# A minibinder for a Clostridium TetR-family transcriptional regulator

Target sequence: MVYNYIDFIVNQIRNIFKKPEVLLLTEAFKKLSEEKQELILKVCIEEFAKNGYDHTSTDVLTSKAGISKGILFHYFKSKKNLYLYIVKTITELLVKIMLEEAEKVTSQDFFERIKAMTIIKQKLAILYPKESELIVKTFINPPVKLQKEINEIYIEILSFSQGIYDKYLFSYMKESRLKLGVSKERAIEFSMILLEGYSNKIMLNYKGKEMDLINNTEPIFKELDEYIEIIKYGIYK

Starting binder sequence: SIRELKIKFFFAKSPEERQKYFEELRKEGVPEDKIRTALLTHKFFQRFIRSAKEGGEIGEIFAVLALF

Co-folded model of the target and the binder:
Amino acid sequence: MVYNYIDFIVNQIRNIFKKPEVLLLTEAFKKLSEEKQELILKVCIEEFAKNGYDHTSTDVLTSKAGISKGILFHYFKSKKNLYLYIVKTITELLVKIMLEEAEKVTSQDFFERIKAMTIIKQKLAILYPKESELIVKTFINPPVKLQKEINEIYIEILSFSQGIYDKYLFSYMKESRLKLGVSKERAIEFSMILLEGYSNKIMLNYKGKEMDLINNTEPIFKELDEYIEIIKYGIYK
Amino acid sequence: SIRELKIKFFFAKSPEERQKYFEELRKEGVPEDKIRTALLTHKFFQRFIRSAKEGGEIGEIFAVLALF
């Protein structure tokens, strides 16, 4: 019926692992009621976020989820498969929400869109803290036992992330506005490096006060606009 | 496989090695502009990850959400 960009991206994430055993795991687990799936996933997310892959016990998982170890291994076959399924599920969740929020952004200005996207990501981090922590443990400090599989997931994420950034952000950097000798690629790279440095500065300064980032954005954006003006002076005609 | 070539390309240890895998990807039919844009995105993520590790836990969360 309706095939849209969000559905296309979600399908790409679902196909990250195309091994037959992974497909079978998805089908069997998906036959559970939504409530049962959500309970099992919630328990796994909480434990893996808290303890990481290596230090999470499947005995603890099954006990807290109210299922037998035999049932857990019936669905997932291994702790590794379970972990990777959880990472895939969180990736689908976070990307879907981010894209739905990105579709609501109406500004056609590259820098206004960056500010809006930053706010969306800040809200996701606050609303989905356990999911965010698990993704950090996966991609920032990957378990050595999973390095090959995580590299493969990373490459797939790069593939769809480029499309997302092109659609929602980079297409708003207009070549016609750029100084002679400034490529679109370089202008984007320069802008993103500087704005990420600013974002990191703000996150450090607001450590322990993170709700202020959501509730009182005016001083932050006022300073950010000063940086943006410097960037524009460097790249625009 | 193209997937294996992409891993070797993105994680190449030298400019010479990266150029080798760039050529192999192009021979496999991957459009040259897609390869260059993907490399830009990869370098962006790797710089952001490195910088965010110095920013503590919140910096790391923000960096990982940038992957999406």
């Amino acid at each position: 019926m309706v095939y849209n960009y969000i559905d296309f991206i979600v399908n790409q994430i679902r196909n990250i692992f195309k091994k037959p055993e992974v497909l079978l795991l998805t089908e069997a687990f998906k036959k559970l009621s939504e409530e049962k799936q959500e309970l099992i996933l919630k328990v796994c997310i909480e434990e893996f976020a808290k303890n990481g892959y290596d230090h999470t016990s499947t005995d603890v998982l099954t006990s807290k989820a109210g299922i037998s170890k035999g049932i857990l291994f019936h669905y997932f076959k291994s702790k590794k498969n379970l972990y990777l399924y959880i990472v895939k599920t969180i990736t689908e969740l976070l990307v879907k929400i981010m894209l739905e929020e990105a579709e609501k952004v109406t500004s056609q200005d590259f820098f206004e869109r960056i500010k809006a996207m930053t706010i969306i990501k800040q809200k996701l981090a606050i609303l989905y803290p356990k999911e965010s922590e698990l993704i950090v443990k996966t991609f920032i400090n990957p378990p050595v036992k999973l390095q090959k599989e995580i590299n493969e997931i990373y490459i797939e994420i790069l593939s769809f992330s480029q499309g997302i950034y092109d659609k929602y952000l980079f297409s708003y950097m207009k070549e016609s506005r750029l100084k002679l000798g400034v490529s679109k690629e370089r202008a984007i790279e320069f802008s993103m490096i500087l704005l990420e440095g600013y974002s990191n500065k703000i996150m450090l300064n607001y450590k322990g006060k993170e709700m202020d980032l959501i509730n009182n954005t005016e001083p932050i954006f006022k300073e950010l606009d000063e940086y943006i003006e410097i960037i524009k002076y460097g790249i625009y005609k | 496989s193209i997937r294996e070539l992409k891993i070797k390309f993105f994680f190449a240890k030298s400019p010479e090695e990266r150029q080798k895998y760039f050529e192999e990807l192009r021979k496999e039919g991957v459009p040259e502009d897609k390869i260059r844009t993907a490399l830009l995105t990869h370098k962006f993520f790797q710089r952001f990850i490195r910088s965010a590790k110095e920013g503590g836990e919140i910096g790391e969360i923000f960096a990982v959400l940038a992957l999406f």

Every structure and every effect on binding described here is a computed prediction, not a measurement.

## Helix 3 and the target's Y154

With H42F+F48M+E60Y introduced, predicted affinity falls below that of the parent (the best design so far, here the starting binder). Binder H42 hydrogen-bonds to target Y154, whereas phenylalanine lacks a polar group and keeps only target L158. M48 adds target S199, and Y60 loses target I140. The pose shifts and binder Q46 also loses its bond to Y154, suggesting that this hydroxyl helps position helix 3.

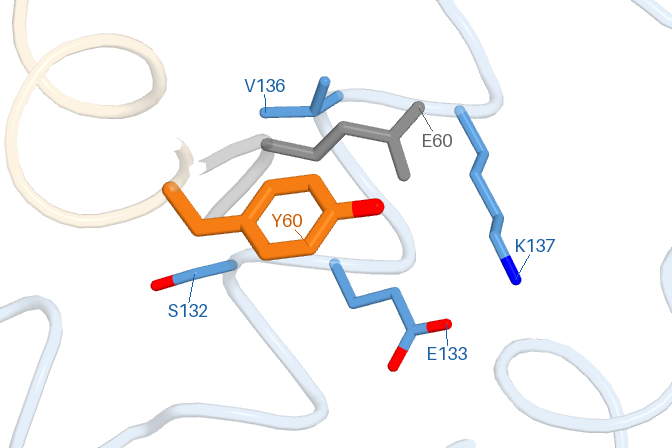
E60Y near target E133 and V136, with the old binder laid onto the new pose, the old side chain gray, the new one orange and target residues blue. Each close-up shows one of several predicted models, with close polar atoms joined by dashes; the description keeps to bonds found in a majority of the models.

For R3Y+T41Y+Q46I, predicted binding deteriorates sharply, and the mutant cannot be placed reliably. In the parent, R3 lies against target E152, T41 against target L158, and Q46 hydrogen-bonds to target Y154. Isoleucine cannot make that bond and a ring may crowd position 41, but these effects are not separable.

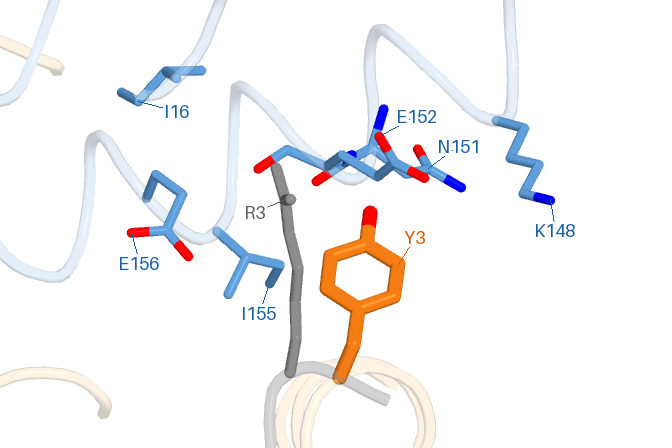
R3Y with target E152, I155 and E156.

As long as T37V+A38P+F62M is included, the binder is expected to underperform the parent badly. Its position on the target becomes uncertain. The parent's T37 and, marginally, A38 meet target Q162, while F62 rests among target K121, Q122 and M203. Proline probably disturbs helix 3, and methionine gives up a broad aromatic face.

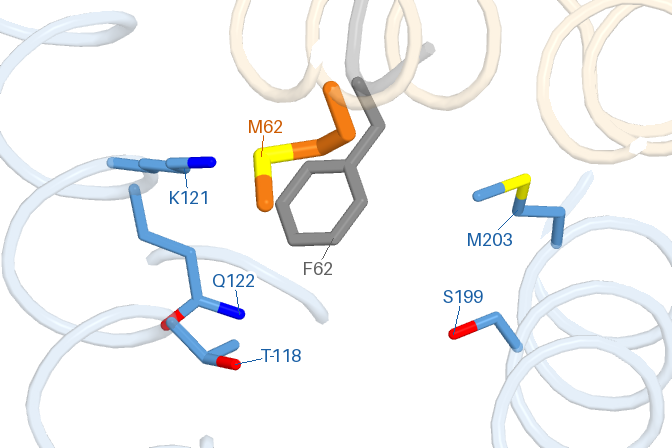
F62M with target K121, Q122 and M203.

The A38L+H42V+L67S mutant should, by prediction, bind far less tightly than the parent, and no dependable complex emerges. Leucine adds bulk near target Q162, and valine removes the histidine that bonds to target Y154. Serine is probably too small and polar to replace L67 against target F139, Y154 and I157.

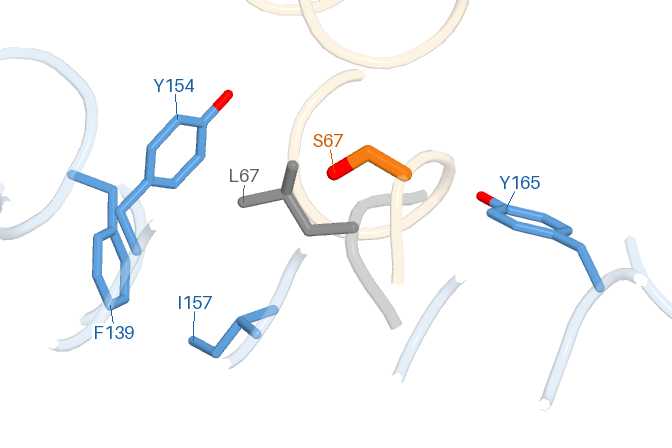
L67S with target F139, Y154 and I157.

## Helix 4 and the target surface from K121 to I140

The H42N+E54S+L65I mutant looks like a worse binder than the parent in the prediction, and its pose is uncertain. The parent's E54 only grazes the target, so the other positions are likelier causes. Asparagine may not reach target Y154 as H42 does, and β-branched isoleucine may fit target K121 and A125 less well than L65.

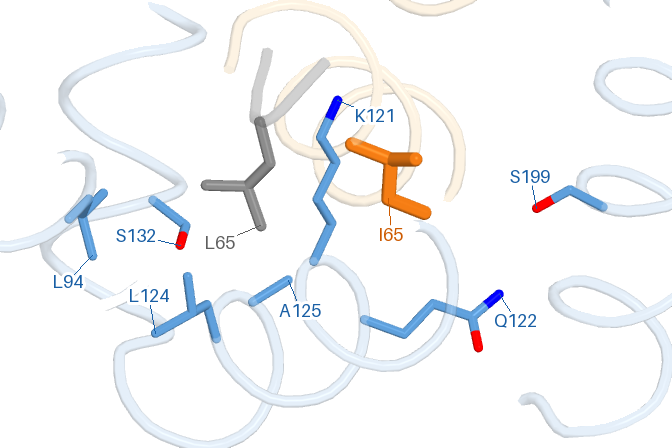
L65I with target K121, L124 and A125.

If L40R+T41D+L65D is engineered into the binder, the target is predicted to find it a far looser partner. No trustworthy pose remains. The parent's L40 only brushes target E189, but T41 meets target L158 and L65 meets target K121 and A125. Carboxylates on these largely nonpolar surfaces would be costly to strip of water.

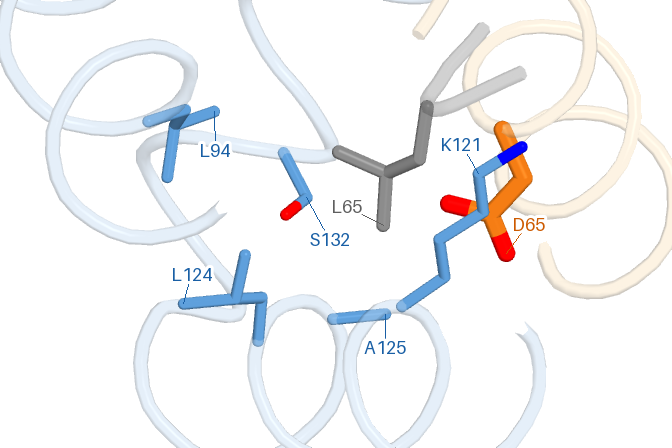
L65D with target K121, L124 and A125.

With K6Y+K53R+L67I introduced, computed affinity drops and the binder's placement is unclear. In the parent, K6 touches target I155, K53 hydrogen-bonds to the backbone of target I140, and L67 sits beside target F139 and I157. Two of the substitutions are conservative, and the old contacts do not explain the loss.

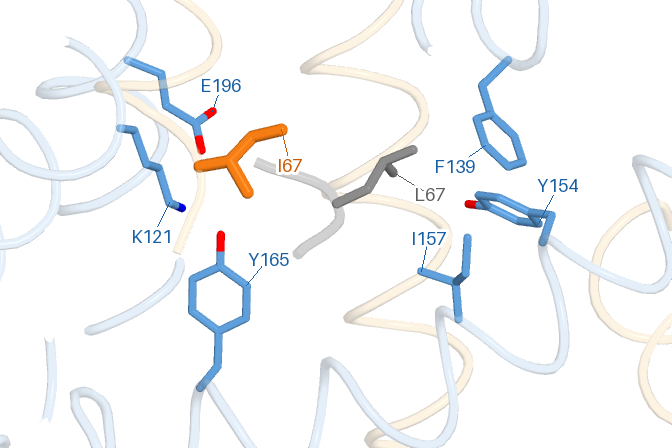
L67I near target F139, Y154 and I157, with the mutant laid onto the parent's pose.

For T37R+V64F+L67F, predicted binding improves, and this mutant becomes the parent. R37 trades contact with target Q162 for a salt bridge to D166 and contact with F170. F64 leaves target I135 and F139 but keeps V136 and reaches L94, L124, A125 and S132. F67 retains target F139 and I157, though it loses Y154 and a backbone bond to S161. Charge pairing and fuller hydrophobic filling may both contribute.

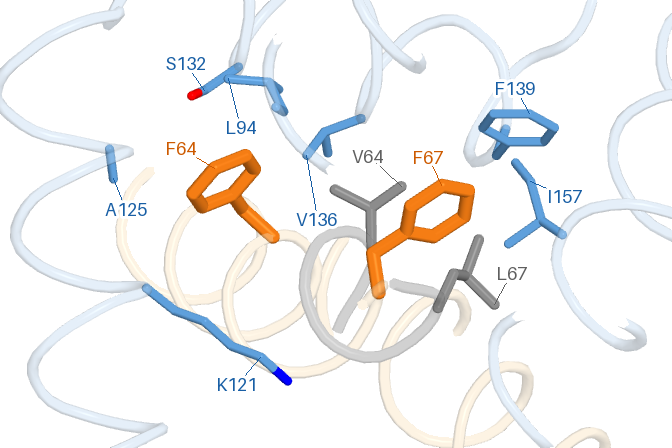
V64F+L67F with target L94, A125, V136, F139 and I157.

As long as T41L+I58V+A63L is included, the binder is expected to outbind the parent by a wide margin. L41 gives up threonine's hydrogen bond to target Q162 but lies along L158, S161, Q162 and Y165. V58 keeps target M203, E210 and L213 and adds Y206. L63 covers target V136 and I140, where alanine scarcely reached, and binder K34 gains a salt bridge to target D166. Greater nonpolar burial is a plausible reason for the gain, and all three substitutions carry forward.

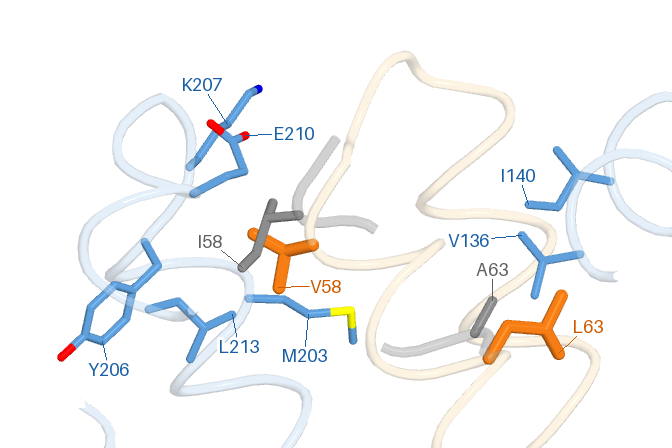
I58V+A63L with target V136, I140, M203, Y206 and L213.

## Contacts around target E196 and M203

The R47T+E57Q+L65K mutant should bind about as well as the parent in the model, and is not adopted. T47 keeps a hydrogen bond to target E196 but loses arginine's salt bridge and its contacts with N200 and M203. Q57 removes a like-charge pairing with target E210. K65 keeps the backbone bond to target K121 and adds a hydrogen bond to Q122. Gains and losses may cancel.

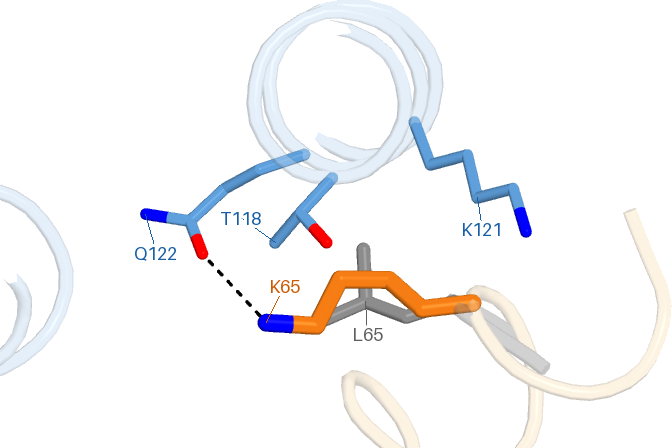
L65K with target T118, K121 and Q122.

The L40A+F44L+I61P mutant looks like a much worse binder in the prediction, without a reliable pose. The parent's L40 touches target E189 and M192, F44 covers M192, L195 and E196, and I61 touches I214. Smaller side chains would leave M192 less covered, and proline probably distorts helix 4.

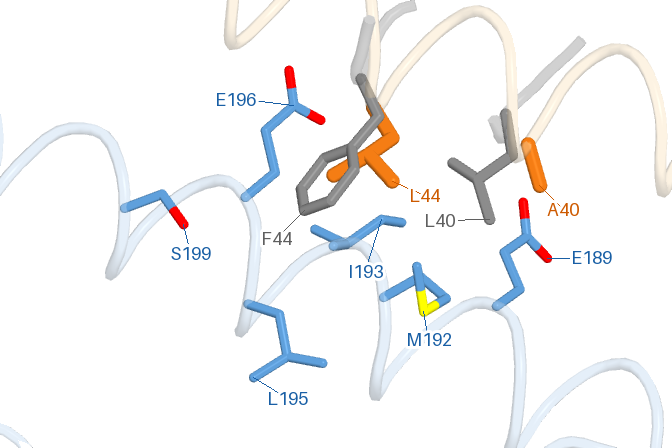
F44L+L40A near target E189, M192 and E196, with the mutant laid onto the parent's pose.

If L41Y+K53L+V58I is engineered in, the target is predicted to find the binder a much looser partner, with no well-defined placement. Leucine replaces the lysine beside target I140, and I58 restores a residue that earlier parents accommodated near target M203. Tyrosine at 41 again accompanies a large loss, so it may be too bulky for the space by target L158 and Y165.

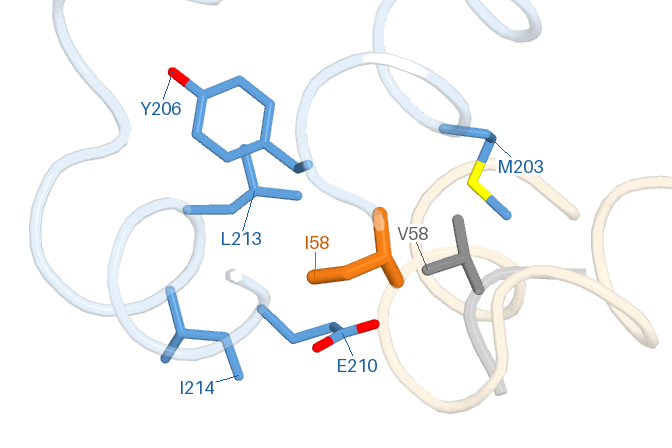
V58I with target M203, Y206, E210 and L213.

With F11V+F44I+L65V introduced, modelled affinity declines. V11 no longer holds target N151, Y154 and I155 as phenylalanine does. I44 loses target L195, and V65 loses target T118 while keeping its backbone bond to K121. Each side chain shrinks, so reduced coverage is a likely cause.

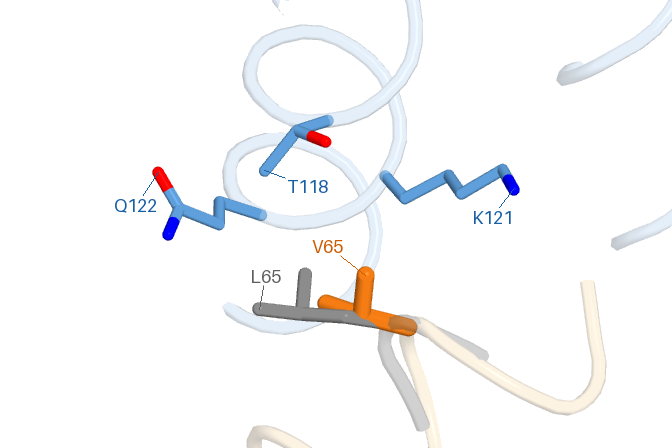
L65V with target T118, K121 and Q122.

For Q46F+V58I+F68E, predicted binding deteriorates severely, and the complex cannot be modelled with confidence. Phenylalanine cannot reproduce Q46's hydrogen bond to target Y154, and I58 again enlarges the side chain by target M203. Glutamate would put a charge where F68 meets the hydrophobic target residues V95 and F160.

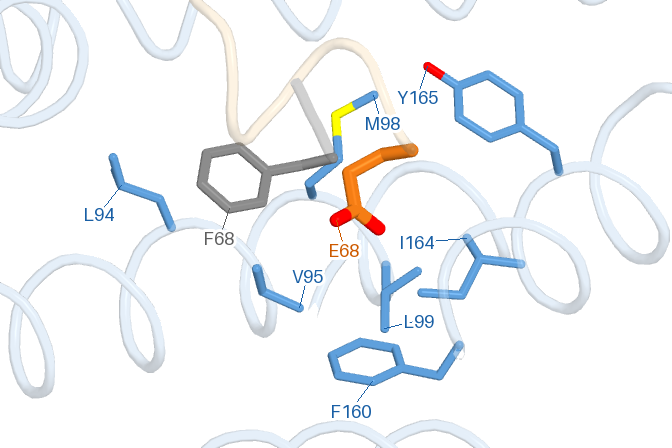
F68E with target L94, V95, M98 and F160.

As long as K34A+S51L+E60A is included, the binder is expected to track the parent closely, so the parent stays. A34 loses the salt bridge to target D166 and the backbone bond to Q162, and A60 largely withdraws from target I140. L51 meets target N200 and M203, where serine makes only glancing contact. Either this compensates, or the lost contacts matter little.

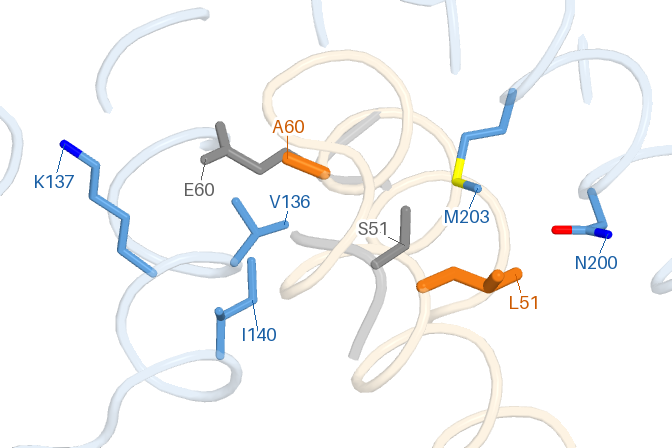
E60A+S51L with target V136, I140, N200 and M203.

## Helix 1 and the helix 4 side chains

The F11Y+E60V+F67E mutant should bind far less tightly than the parent according to the model, which finds no convincing pose. Y11 adds a hydroxyl near target N151 and Y154, and V60 changes the contact with target I140. The likeliest problem is glutamate replacing F67 against nonpolar target F139 and I157.

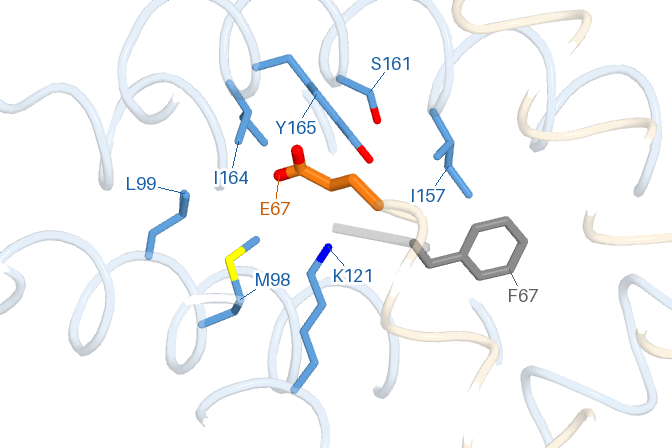
F67E with target M98, K121, I157 and Y165.

The R3K+I7Y+L65Q mutant looks like a better binder in the prediction and becomes the parent. K3 loses arginine's salt bridge to target E156. Where I7 touches only target I155, Y7 spreads across K148, N151, E152 and I155 and hydrogen-bonds to N151. Q65 loses target T118 but keeps the backbone bond to K121. Tyrosine offers the clearest rationale, although it is not tested alone.

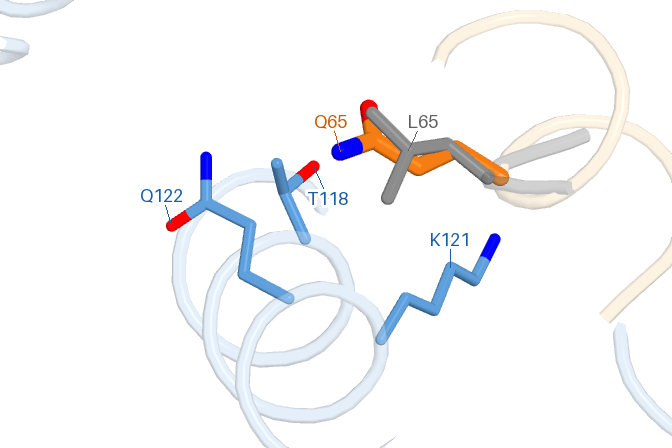
L65Q with target T118, K121 and Q122.

If Y7F+F62E+L63F is engineered in, the target is predicted to find the binder a far looser partner. F7 lacks the hydroxyl that bonds to target N151 and loses K148, E152 and I155. E62 hydrogen-bonds to target S199 but loses M203 and brings a charge beside I202. F63 adds target F139. The weakened helix 1 contact and the poorly placed carboxylate may both count.

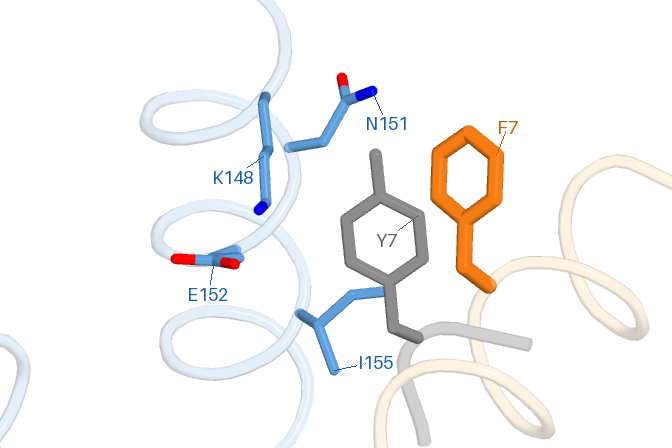
Y7F with target K148, N151, E152 and I155.

## What the target wants from a binder

The best design carries R3K+I7Y+T37R+T41L+I58V+A63L+V64F+L65Q+L67F. It has a confidently modelled interface and is predicted to bind far better than the starting binder.

Final binder sequence: SIKELKYKFFFAKSPEERQKYFEELRKEGVPEDKIRRALLLHKFFQRFIRSAKEGGEVGEIFLFQAFF

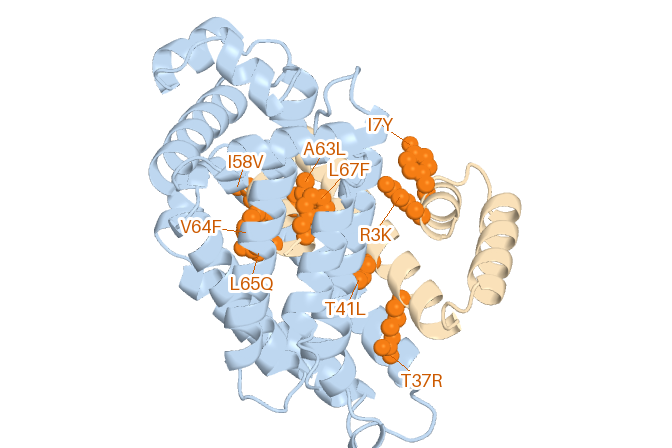
The final complex, with the target pale blue, the binder pale orange and side chains that differ from the start as orange spheres.

Because the substitutions come in groups, preferences at single positions are inferences. The predictions favor a hydrophobic helix 4 and tail, with binder F62, F64, F67 and F68 against target M203, L94, F139 and F160, respectively. Binder V58 suits target M203 and Y206, and L63 covers target V136 and I140. Position 65 appears to accept leucine, lysine or glutamine beside target K121.

On helix 3, they favor leucine at 41 by target Y165, phenylalanine at 44 over target M192, and arginine at 37 near target D166 and E185. Hydrogen-bonding H42 and Q46 suit target Y154. On helix 1, aromatic Y7, F10 and F11 cover the target from K148 to L158, with the hydroxyl of Y7 reaching N151.

The predictions disfavor mutants with prolines in the interface helices, acidic residues at binder positions 41, 62, 65, 67 or 68, tyrosine at 41, β-branched residues at 65, or smaller side chains at 11 and 44.